Student: The target is a STAS domain-containing protein from Bacteroidota, with this sequence: MLLIERTSHDDLKVRFRNLTRLTAEKASRLNEDIAGYLESPCRCLNLDMEGIHFIDAKSFDVLVRLHYVLEERGIRLFLRNVSDEIWDLIDLMQLTGTFHIERTQVAPYEVPVPNPYLS

The starting design is an 81-residue minibinder: SFKKYTKEMKKLIKKIKKLLKKLKNKGLDESLISITENSIEKIVEAIEDVAGGDDEEVEKAFKKAIRILKKMIKILKRFLQ

This is the structural model for those sequences.
């Protein structure tokens, strides 16, 4: 389930409730669920990635497509709270120059997360 | 000529394929393999796109490709941990 909130005149915040693995099904619903909110003026859509440690290849395709659709409307897609694992995947895809990214701020202490790509 | 760059790129790609095999043997999610292979294809296409350019442009593209391939190895090693 998506949680969508207008945080200012120009900003939308979008978050997945209790999601740790972003798959194509969940990513595809993002486009549909935000469409109504884009009828009002918006300059930035902030996708909150907190808690997400896995993105499959098809989800990256959806996010790249969303980036360009929003850019044509003058809307910046910003990925917030991007974990180290997800940053590495974006870097591996050579997309660090495409997305606007804010990495997770490191807390004074965090328990390491097991590698989500090993089973 | 650019033979030294092509040789280095082949060496780095071979190392990446070995890392992917190790990760696959450990039960790696197929998405990471697909992501990595797509990234390598983009690198090769970028070299092919400038094949008709002057020597300085082609050399710059090779150096960039090698830098990216080395970064890919570093990233894959972190997933192996």
């Amino acid at each position: 389930m998506l949680l969508i909130e207008r945080t200012s005149h120009d900003d939308l915040k979008v978050r997945f409730r209790n999601l740790t693995r972003l798959t194509a099904e969940k990513a595809s619903r993002l486009n549909e669920d935000i469409a109504g909110y884009l009828e009002s003026p918006c300059r930035c859509l902030n996708l909150d990635m907190e808690g997400i440690h896995f993105i499959d290849a098809k989800s990256f395709d959806v996010l790249v497509r969303l980036h360009y659709v929003l850019e044509e409307r003058g809307i910046r897609l910003f990925l917030r709270n991007v974990s180290d694992e997800i940053w590495d995947l974006i870097d591996l895809m050579q997309l660090t120059g495409t997305f606007h990214i804010e990495r997770t701020q490191v807390a004074p202490y965090e328990v390491p997360v097991p590698n989500p790509y090993l089973s | 000529s650019f033979k030294k760059y092509t040789k280095e790129m082949k060496k780095l790609i071979k190392k990446i394929k070995k890392l992917l095999k190790k990760l696959k043997n450990k039960g790696l999610d197929e998405s990471l393999i697909s992501i990595t292979e797509n990234s390598i294809e983009k690198i090769v296409e970028a070299i092919e796109d400038v094949a008709g350019g002057d020597d300085e442009e082609v050399e710059k593209a090779f150096k960039k490709a090698i830098r990216i391939l080395k970064k890919m190895i570093k990233i894959l090693k972190r997933f192996l941990q």

Where do they meet?

Tutor: Binder helices 2 and 3 face a hydrophobic patch formed by the target's Phe54, Ala57, Phe60, Leu89, Leu92 and Met93. Around it lie Gln94 and the acidic Asp56, Asp61, Glu85, Asp88 and Asp91. The starting design also reaches the target's tail, near Tyr117. All structures and changes in binding here are predicted, not measured.

Student: What does p.Gly27Ser/p.Leu32Phe/p.Glu45Asp/p.Phe79Arg do to the binder?

Tutor: Loop residue Gly27 hydrogen-bonds to target Ser119. On helix 2, Leu32 grazes target Leu89, Leu92 and Tyr117, while Glu45 has no lasting contact. On helix 3, Phe79 rests against target Asp88, Leu89 and Tyr117, its backbone bonding to Asn115.

Predicted affinity rises, and this mutant becomes the working design. The binder shifts, giving up tail contacts. Phe32 lies against target Glu85, Asp88, Leu89 and Leu92, and Arg79 meets target Glu85 and forms a salt bridge with Asp88. Ser27 and Asp45 have no steady partners. The larger ring probably covers the leucines better while arginine suits the acidic rim, but no edit is tested alone.

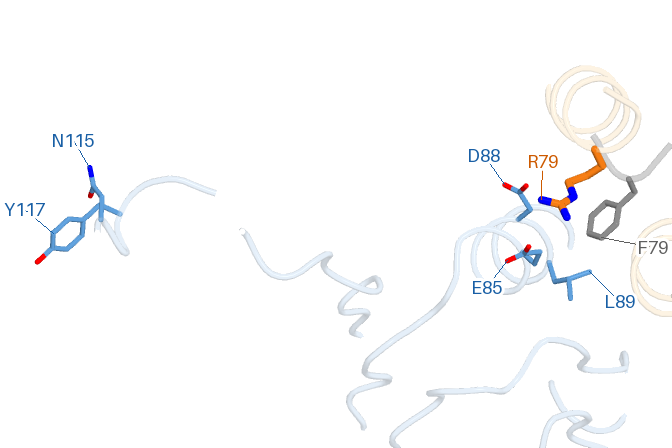
The p.Phe79Arg edit, old side chain gray and new orange, with target Glu85, Asp88, Leu89 and Tyr117 in blue. Only one of the repeated predictions is pictured each time, with dashes for its possible hydrogen bonds; the text counts only contacts that most of the models share.

Student: What about p.Asp29Ile/p.Ile43Leu/p.Ile68His/p.Ile75Tyr?

Tutor: Asp29 brushes target His53 and Phe54. Ile43 grazes target Gln94, which Ile68 leans on, and Ile75 sits against target Asp88, Asp91 and Leu92. The predicted loss is large, with no reliable placement of the binder. Bulkier, more polar rings may not fit where helix 3 meets the target.

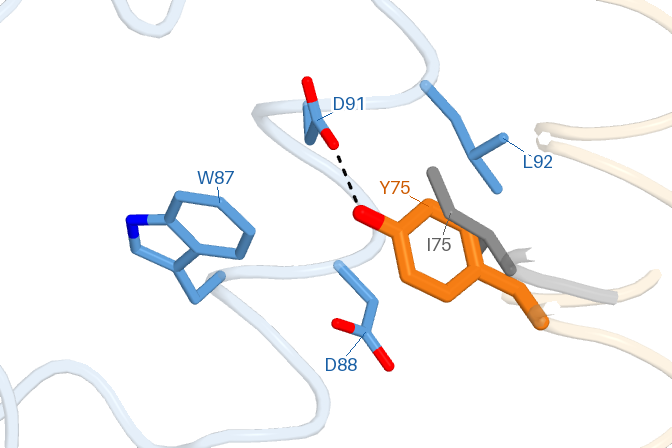
The p.Ile75Tyr edit with target Trp87, Asp88, Asp91 and Leu92.

Student: And p.Phe2Tyr?

Tutor: Phe2 lies in a binder loop with no lasting target contact. Predicted affinity is essentially unchanged, so the edit is not kept. Tyrosine finds no partner either, which probably leaves its hydroxyl irrelevant to the interface.

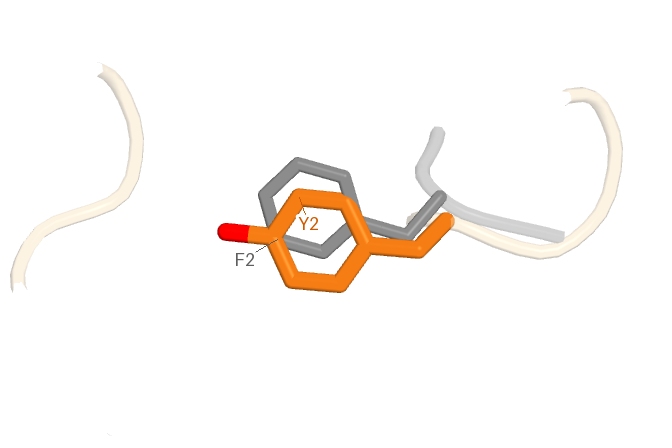
The p.Phe2Tyr edit, old binder overlaid on the new pose, with no target residue near enough to draw.

Student: How does p.Phe32Leu/p.Met72Ile/p.Arg78Lys/p.Arg79Lys fare?

Tutor: Phe32 covers target Leu89 and Leu92, Met72 touches that same Leu92, and both arginines pair with target Asp88. Predicted affinity falls. In a shifted pose, Leu32 meets target Phe54 instead and Ile72 still touches target Leu92, but neither lysine holds a contact. Binder Ile35 also loses target Asp56 and Leu92. The edits preserve charge and hydrophobic character, which suggests that shape and reach matter too.

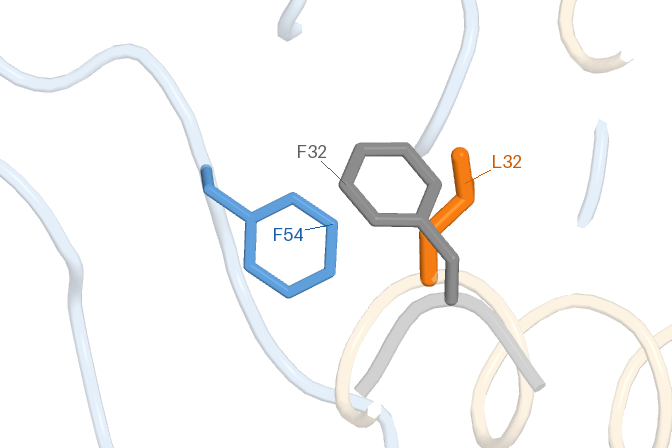
The p.Phe32Leu edit with target Phe54, old binder overlaid on the new pose.

Student: What happens with p.Glu30Lys/p.Phe32Leu/p.Ile68Leu/p.Arg78Leu?

Tutor: Glu30 skims target Phe54, Phe32 covers the target's leucines, Ile68 meets target Gln94, and Arg78 pairs with target Asp88. This mutant brings a large predicted loss. The binder moves, with Leu32 again on target Phe54 and Leu68 on target Asp91, Leu92 and Gln94. Lys30 and Leu78 have no stable partners. New salt bridges form to target Arg21 and Asp91, but apparently cannot replace the original packing and the Asp88 pairing.

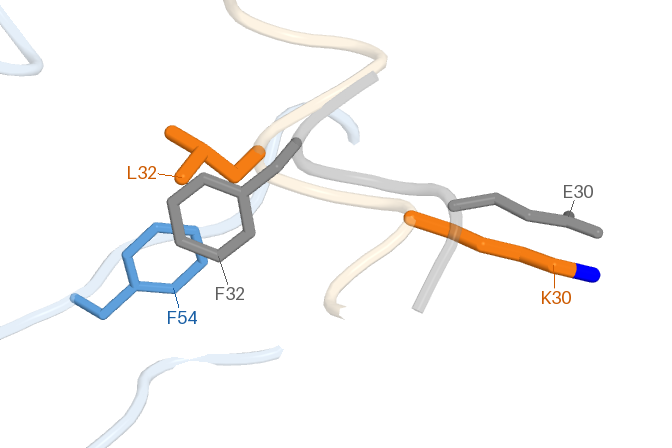
The p.Glu30Lys/p.Phe32Leu edits with target Phe54, old binder overlaid on the new pose.

Student: And p.Asp29Ser/p.Lys71Glu/p.Arg78Glu/p.Arg79Lys?

Tutor: Asp29 lightly touches target His53 and Phe54. Lys71 forms a salt bridge with target Asp91, as both arginines do with Asp88. Predicted affinity falls steeply, and no dependable pose emerges. The new glutamates would face the target's aspartates, so attraction probably turns into repulsion.

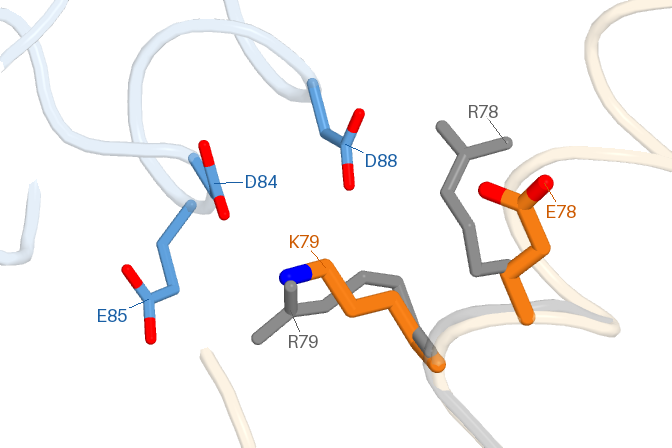
The p.Arg78Glu/p.Arg79Lys edits laid onto the working design's pose, with target Asp84, Glu85 and Asp88.

Student: What does p.Ile75Arg do?

Tutor: Ile75, on helix 3, lies against target Asp88, Asp91 and Leu92. This edit alone causes a large predicted loss and leaves the pose uncertain. Nearby acids make arginine look attractive, but the position seems to need a compact hydrophobic group against the target's leucine. That also fits the earlier mutant carrying tyrosine here.

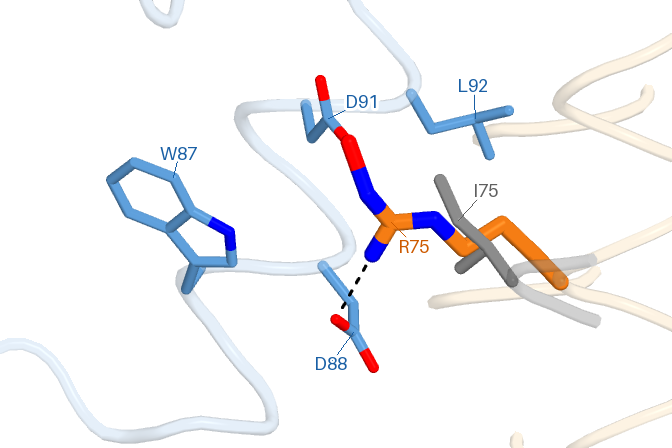
The p.Ile75Arg edit with target Trp87, Asp88, Asp91 and Leu92.

Student: What about its neighbour, p.Leu76Phe?

Tutor: Leu76 has no persistent contact with the target. Predicted affinity falls sharply. The new ring only grazes target Leu92, so the contacts do not explain the result. Extra bulk may disturb how the binder's own helices pack.

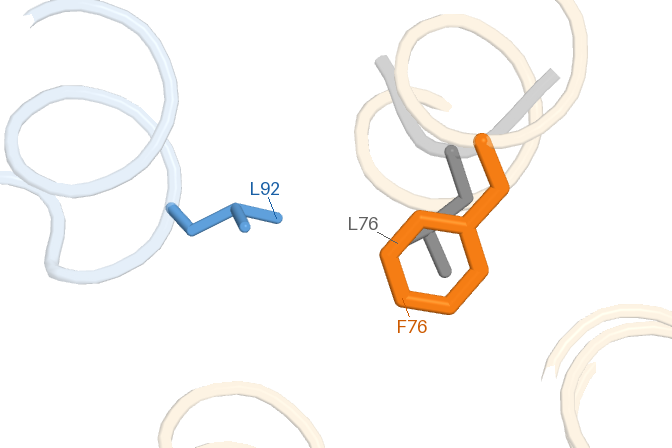
The p.Leu76Phe edit with target Leu92.

Student: How about p.Glu30Met/p.Ile68Val/p.Leu76Tyr/p.Arg78Ile?

Tutor: Glu30 brushes target Phe54, Ile68 rests on target Gln94, Leu76 has no steady partner, and Arg78 pairs with target Asp88. The result is a large predicted loss, without a trustworthy pose. Another ring at position 76 and the removal of a salt bridge are both plausible causes.

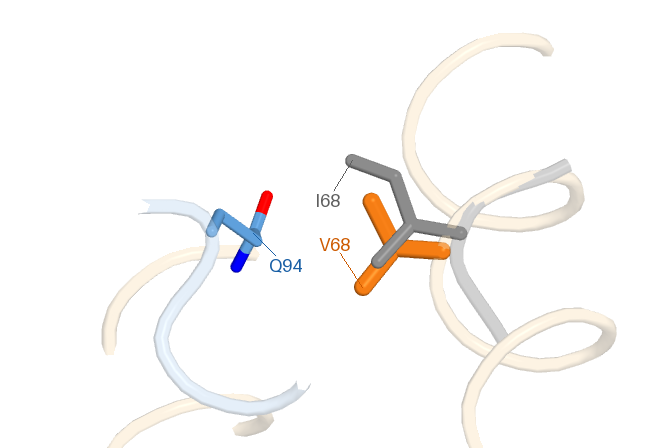
The p.Ile68Val edit laid onto the working design's pose, with target Gln94.

Student: And p.Glu30Gly/p.Lys42Val/p.Leu76Phe/p.Arg78Gln?

Tutor: Binder Glu30, Leu76 and Arg78 start as just described, and Lys42 on helix 2 forms a salt bridge with target Asp61. Predicted affinity falls far, and the binder has no clear placement. The phenylalanine edit is already costly alone. Removing positive charges that face the target's acids could add to that, as could a flexible glycine within a helix.

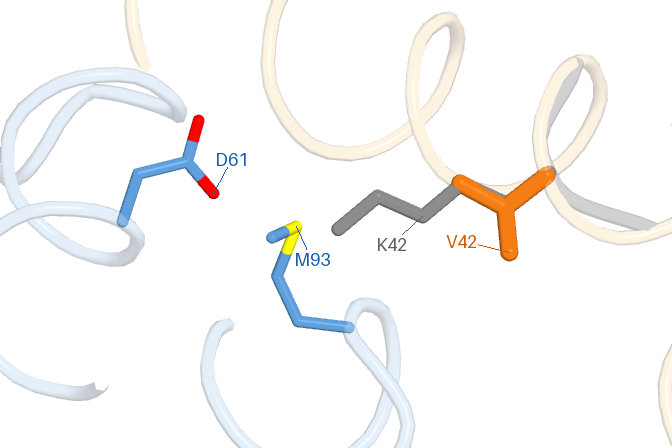
The p.Lys42Val edit laid onto the working design's pose, with target Asp61 and Met93.

Student: What comes of p.Ser31Thr?

Tutor: Ser31, on helix 2, touches target Phe54 and Leu89. Predicted affinity holds about level, and the working design keeps serine. Threonine touches the same residues, so its extra methyl group seems to fit without adding anything useful.

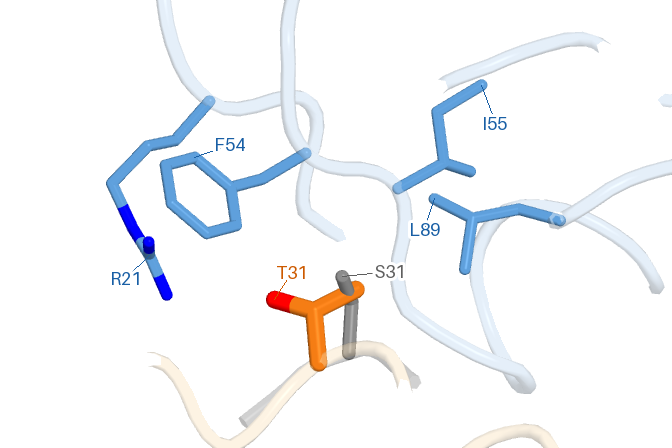
The p.Ser31Thr edit with target Arg21, Phe54, Ile55 and Leu89.

Student: What about p.Phe32His/p.Ile35Thr/p.Ala51Met/p.Lys74Arg?

Tutor: Phe32 covers the target's leucines, and Ile35 nestles among target Asp56, Ala57, Phe60, Leu89, Leu92 and Met93. Binder Ala51 and Lys74 make no lasting contact. A large predicted loss follows, with no reliable pose. Putting polar side chains on the hydrophobic centre is the likeliest cause, since burying them costs their hydrogen bonds to water.

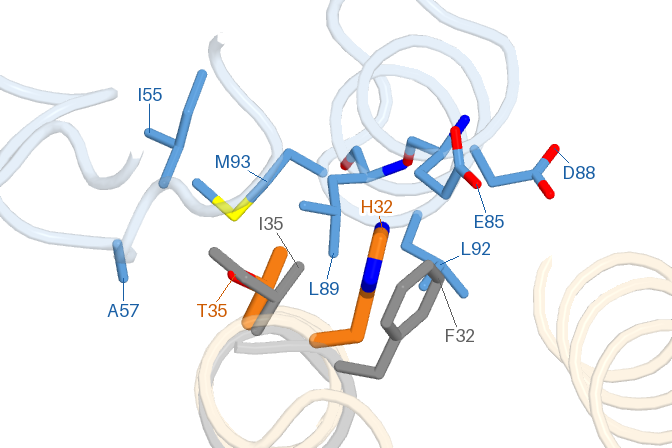
The p.Phe32His/p.Ile35Thr edits laid onto the working design's pose, with target Ala57, Leu89, Leu92 and Met93.

Student: How does p.Asp29His/p.Phe32Asp/p.Ile35Val/p.Arg79Ala turn out?

Tutor: Asp29 skims target His53 and Phe54, Phe32 and Ile35 fill the hydrophobic patch, and Arg79 meets target Glu85 and Asp88. Predicted affinity falls heavily, leaving the pose unresolved. Aspartate would replace a ring with negative charge beside the target's acids, while valine and alanine probably leave gaps.

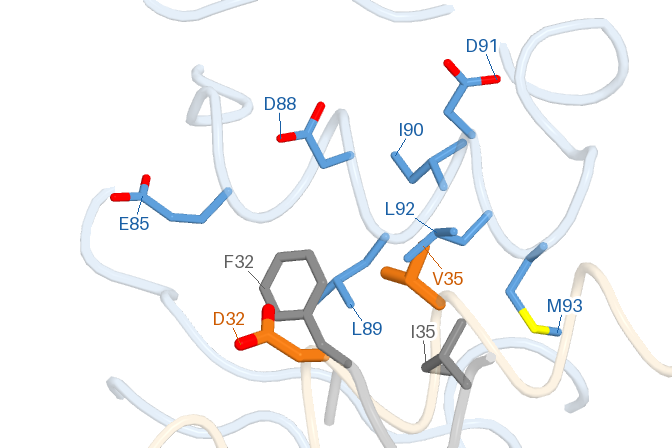
The p.Phe32Asp/p.Ile35Val edits laid onto the working design's pose, with target Glu85, Asp88, Leu89 and Leu92.

Student: And p.Ile35Thr/p.Ile43Met/p.Met72Leu/p.Arg78Ala?

Tutor: Ile35 occupies the patch's centre, Ile43 grazes target Gln94, Met72 touches target Leu92, and Arg78 pairs with target Asp88. The predicted loss is large, and no convincing pose appears. Threonine is branched like isoleucine but smaller and polar, and alanine cannot form a salt bridge. Either could contribute.

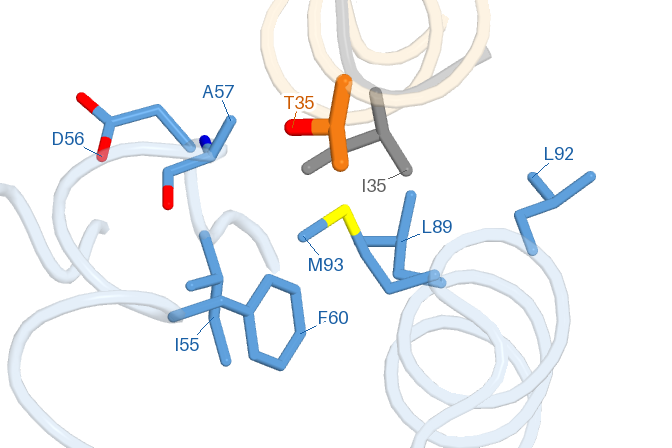
The p.Ile35Thr edit laid onto the working design's pose, with target Ala57, Phe60, Leu89, Leu92 and Met93.

Student: What does p.Ser34Asp do?

Tutor: Ser34, on helix 2, has no steady partner on the target. Predicted affinity rises greatly, and this mutant becomes the working design. Asp34 lies against target Asp56 and hydrogen-bonds to the backbone of target Ala57. That alanine sits at the start of a helix, where exposed backbone NH groups welcome a carboxylate, which may outweigh the like charge nearby.

Elsewhere, binder Leu28 gains target His53, Glu85 and Ile86, while Ser31 loses target Phe54 and Arg79 loses its contact with target Glu85 and its salt bridge to Asp88. The predicted gain may partly reflect this wider adjustment.

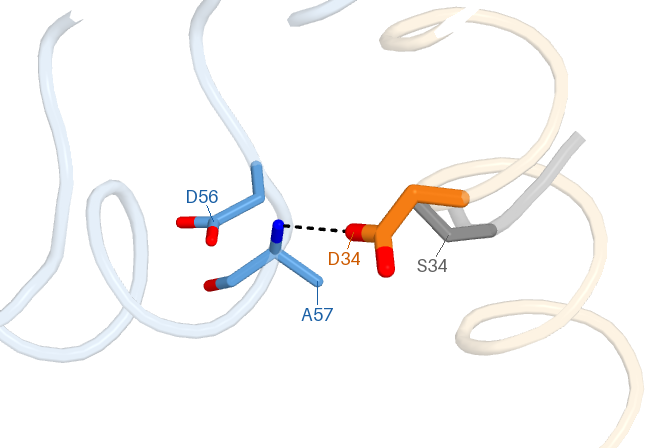
The p.Ser34Asp edit with target Asp56 and Ala57.

Student: What about p.Leu28Phe/p.Glu30Met/p.Ser31Phe/p.Ile35Tyr?

Tutor: Leu28 has those new contacts, and Glu30 now pairs with target Arg21 and leans on Phe54. Ser31 bonds to the backbone of target Ile55 and touches Leu89, while Ile35 remains central. Predicted affinity falls far below that of the working design, with no dependable pose. The added rings probably crowd a close fit, and the edits also remove the groups suited to those polar contacts.

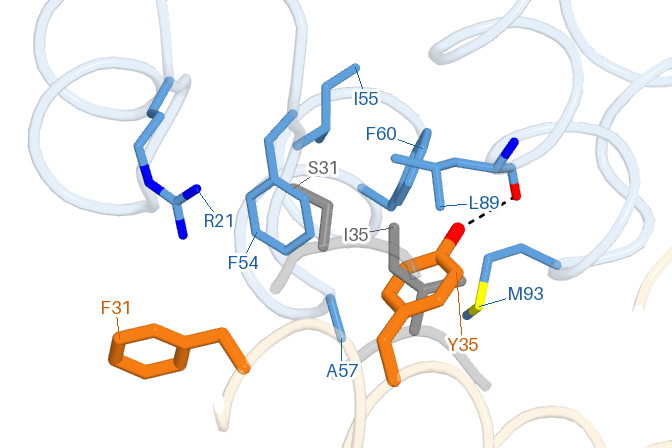
The p.Ser31Phe/p.Ile35Tyr edits with target Phe54, Ile55, Phe60, Leu89 and Met93.

Student: How about p.Ser27Leu/p.Phe32Met/p.Ile75Arg/p.Arg78Phe?

Tutor: Ser27 brushes target His53, and Phe32 covers target Asp88, Leu89 and Leu92. Ile75 meets target Asp88, Asp91 and Leu92, and Arg78 pairs with that Asp88. There is a large predicted loss, and the placement is uncertain. Arginine at position 75 was costly alone in the previous working design, so it may be enough to explain this.

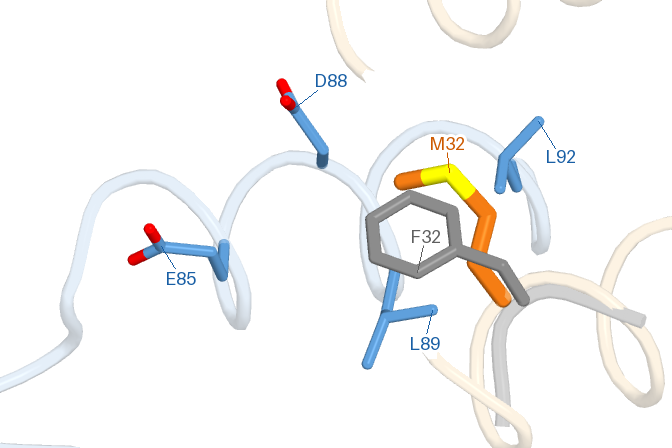
The p.Phe32Met edit laid onto the working design's pose, with target Glu85, Asp88, Leu89 and Leu92.

Student: And p.Phe32His/p.Asp34Ser/p.Ile35Thr/p.Asn38Lys?

Tutor: Phe32 and Ile35 cover the hydrophobic patch, Asp34 bonds to the backbone of target Ala57, and Asn38 rests against that alanine. Predicted affinity falls steeply, with no credible pose. The mutant reverses the favorable aspartate edit and makes the central contacts more polar, and both probably matter.

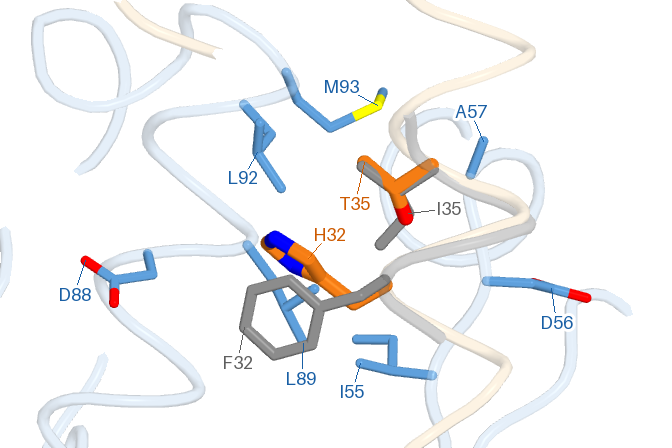
The p.Phe32His/p.Ile35Thr edits laid onto the working design's pose, with target Asp56, Ala57, Leu89 and Leu92.

Student: Which design comes out best?

Tutor: The one carrying p.Gly27Ser/p.Leu32Phe/p.Ser34Asp/p.Glu45Asp/p.Phe79Arg, with a confidently modelled interface and a large predicted gain over the start: SFKKYTKEMKKLIKKIKKLLKKLKNKSLDESFIDITENSIEKIVDAIEDVAGGDDEEVEKAFKKAIRILKKMIKILKRRLQ

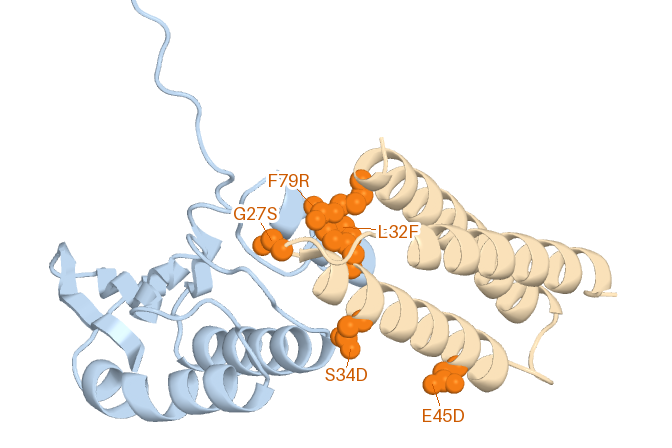
The final complex, target pale blue and binder pale orange, with side chains that differ from the start as orange spheres.

Student: So what does this target want from a binder?

Tutor: The predictions favor a closely fitted hydrophobic centre. Binder Phe32 and Ile35 cover the patch around target Leu89 and Leu92, supported by Met72 and Ile75 from helix 3. At the edges, Leu28 meets target Ile86 and Ile68 meets target Gln94.

Around that centre, they favor well-placed polar groups. The clearest case is binder Asp34, accepting a hydrogen bond from the target's backbone at Ala57. A small hydroxyl side chain suits binder position 31. The binder's Lys42, Lys71 and Arg78 pair with target Asp61, Asp91 and Asp88 respectively, and its Glu30 pairs with target Arg21.

On the binder, single edits argue against arginine at 75 and phenylalanine at 76. Combined edits, where the cause is less certain, argue against smaller or polar residues at 32 and 35, bulky rings at 31 and 35, replacing Arg78, and acids on helix 3 facing the target's Asp88 and Asp91.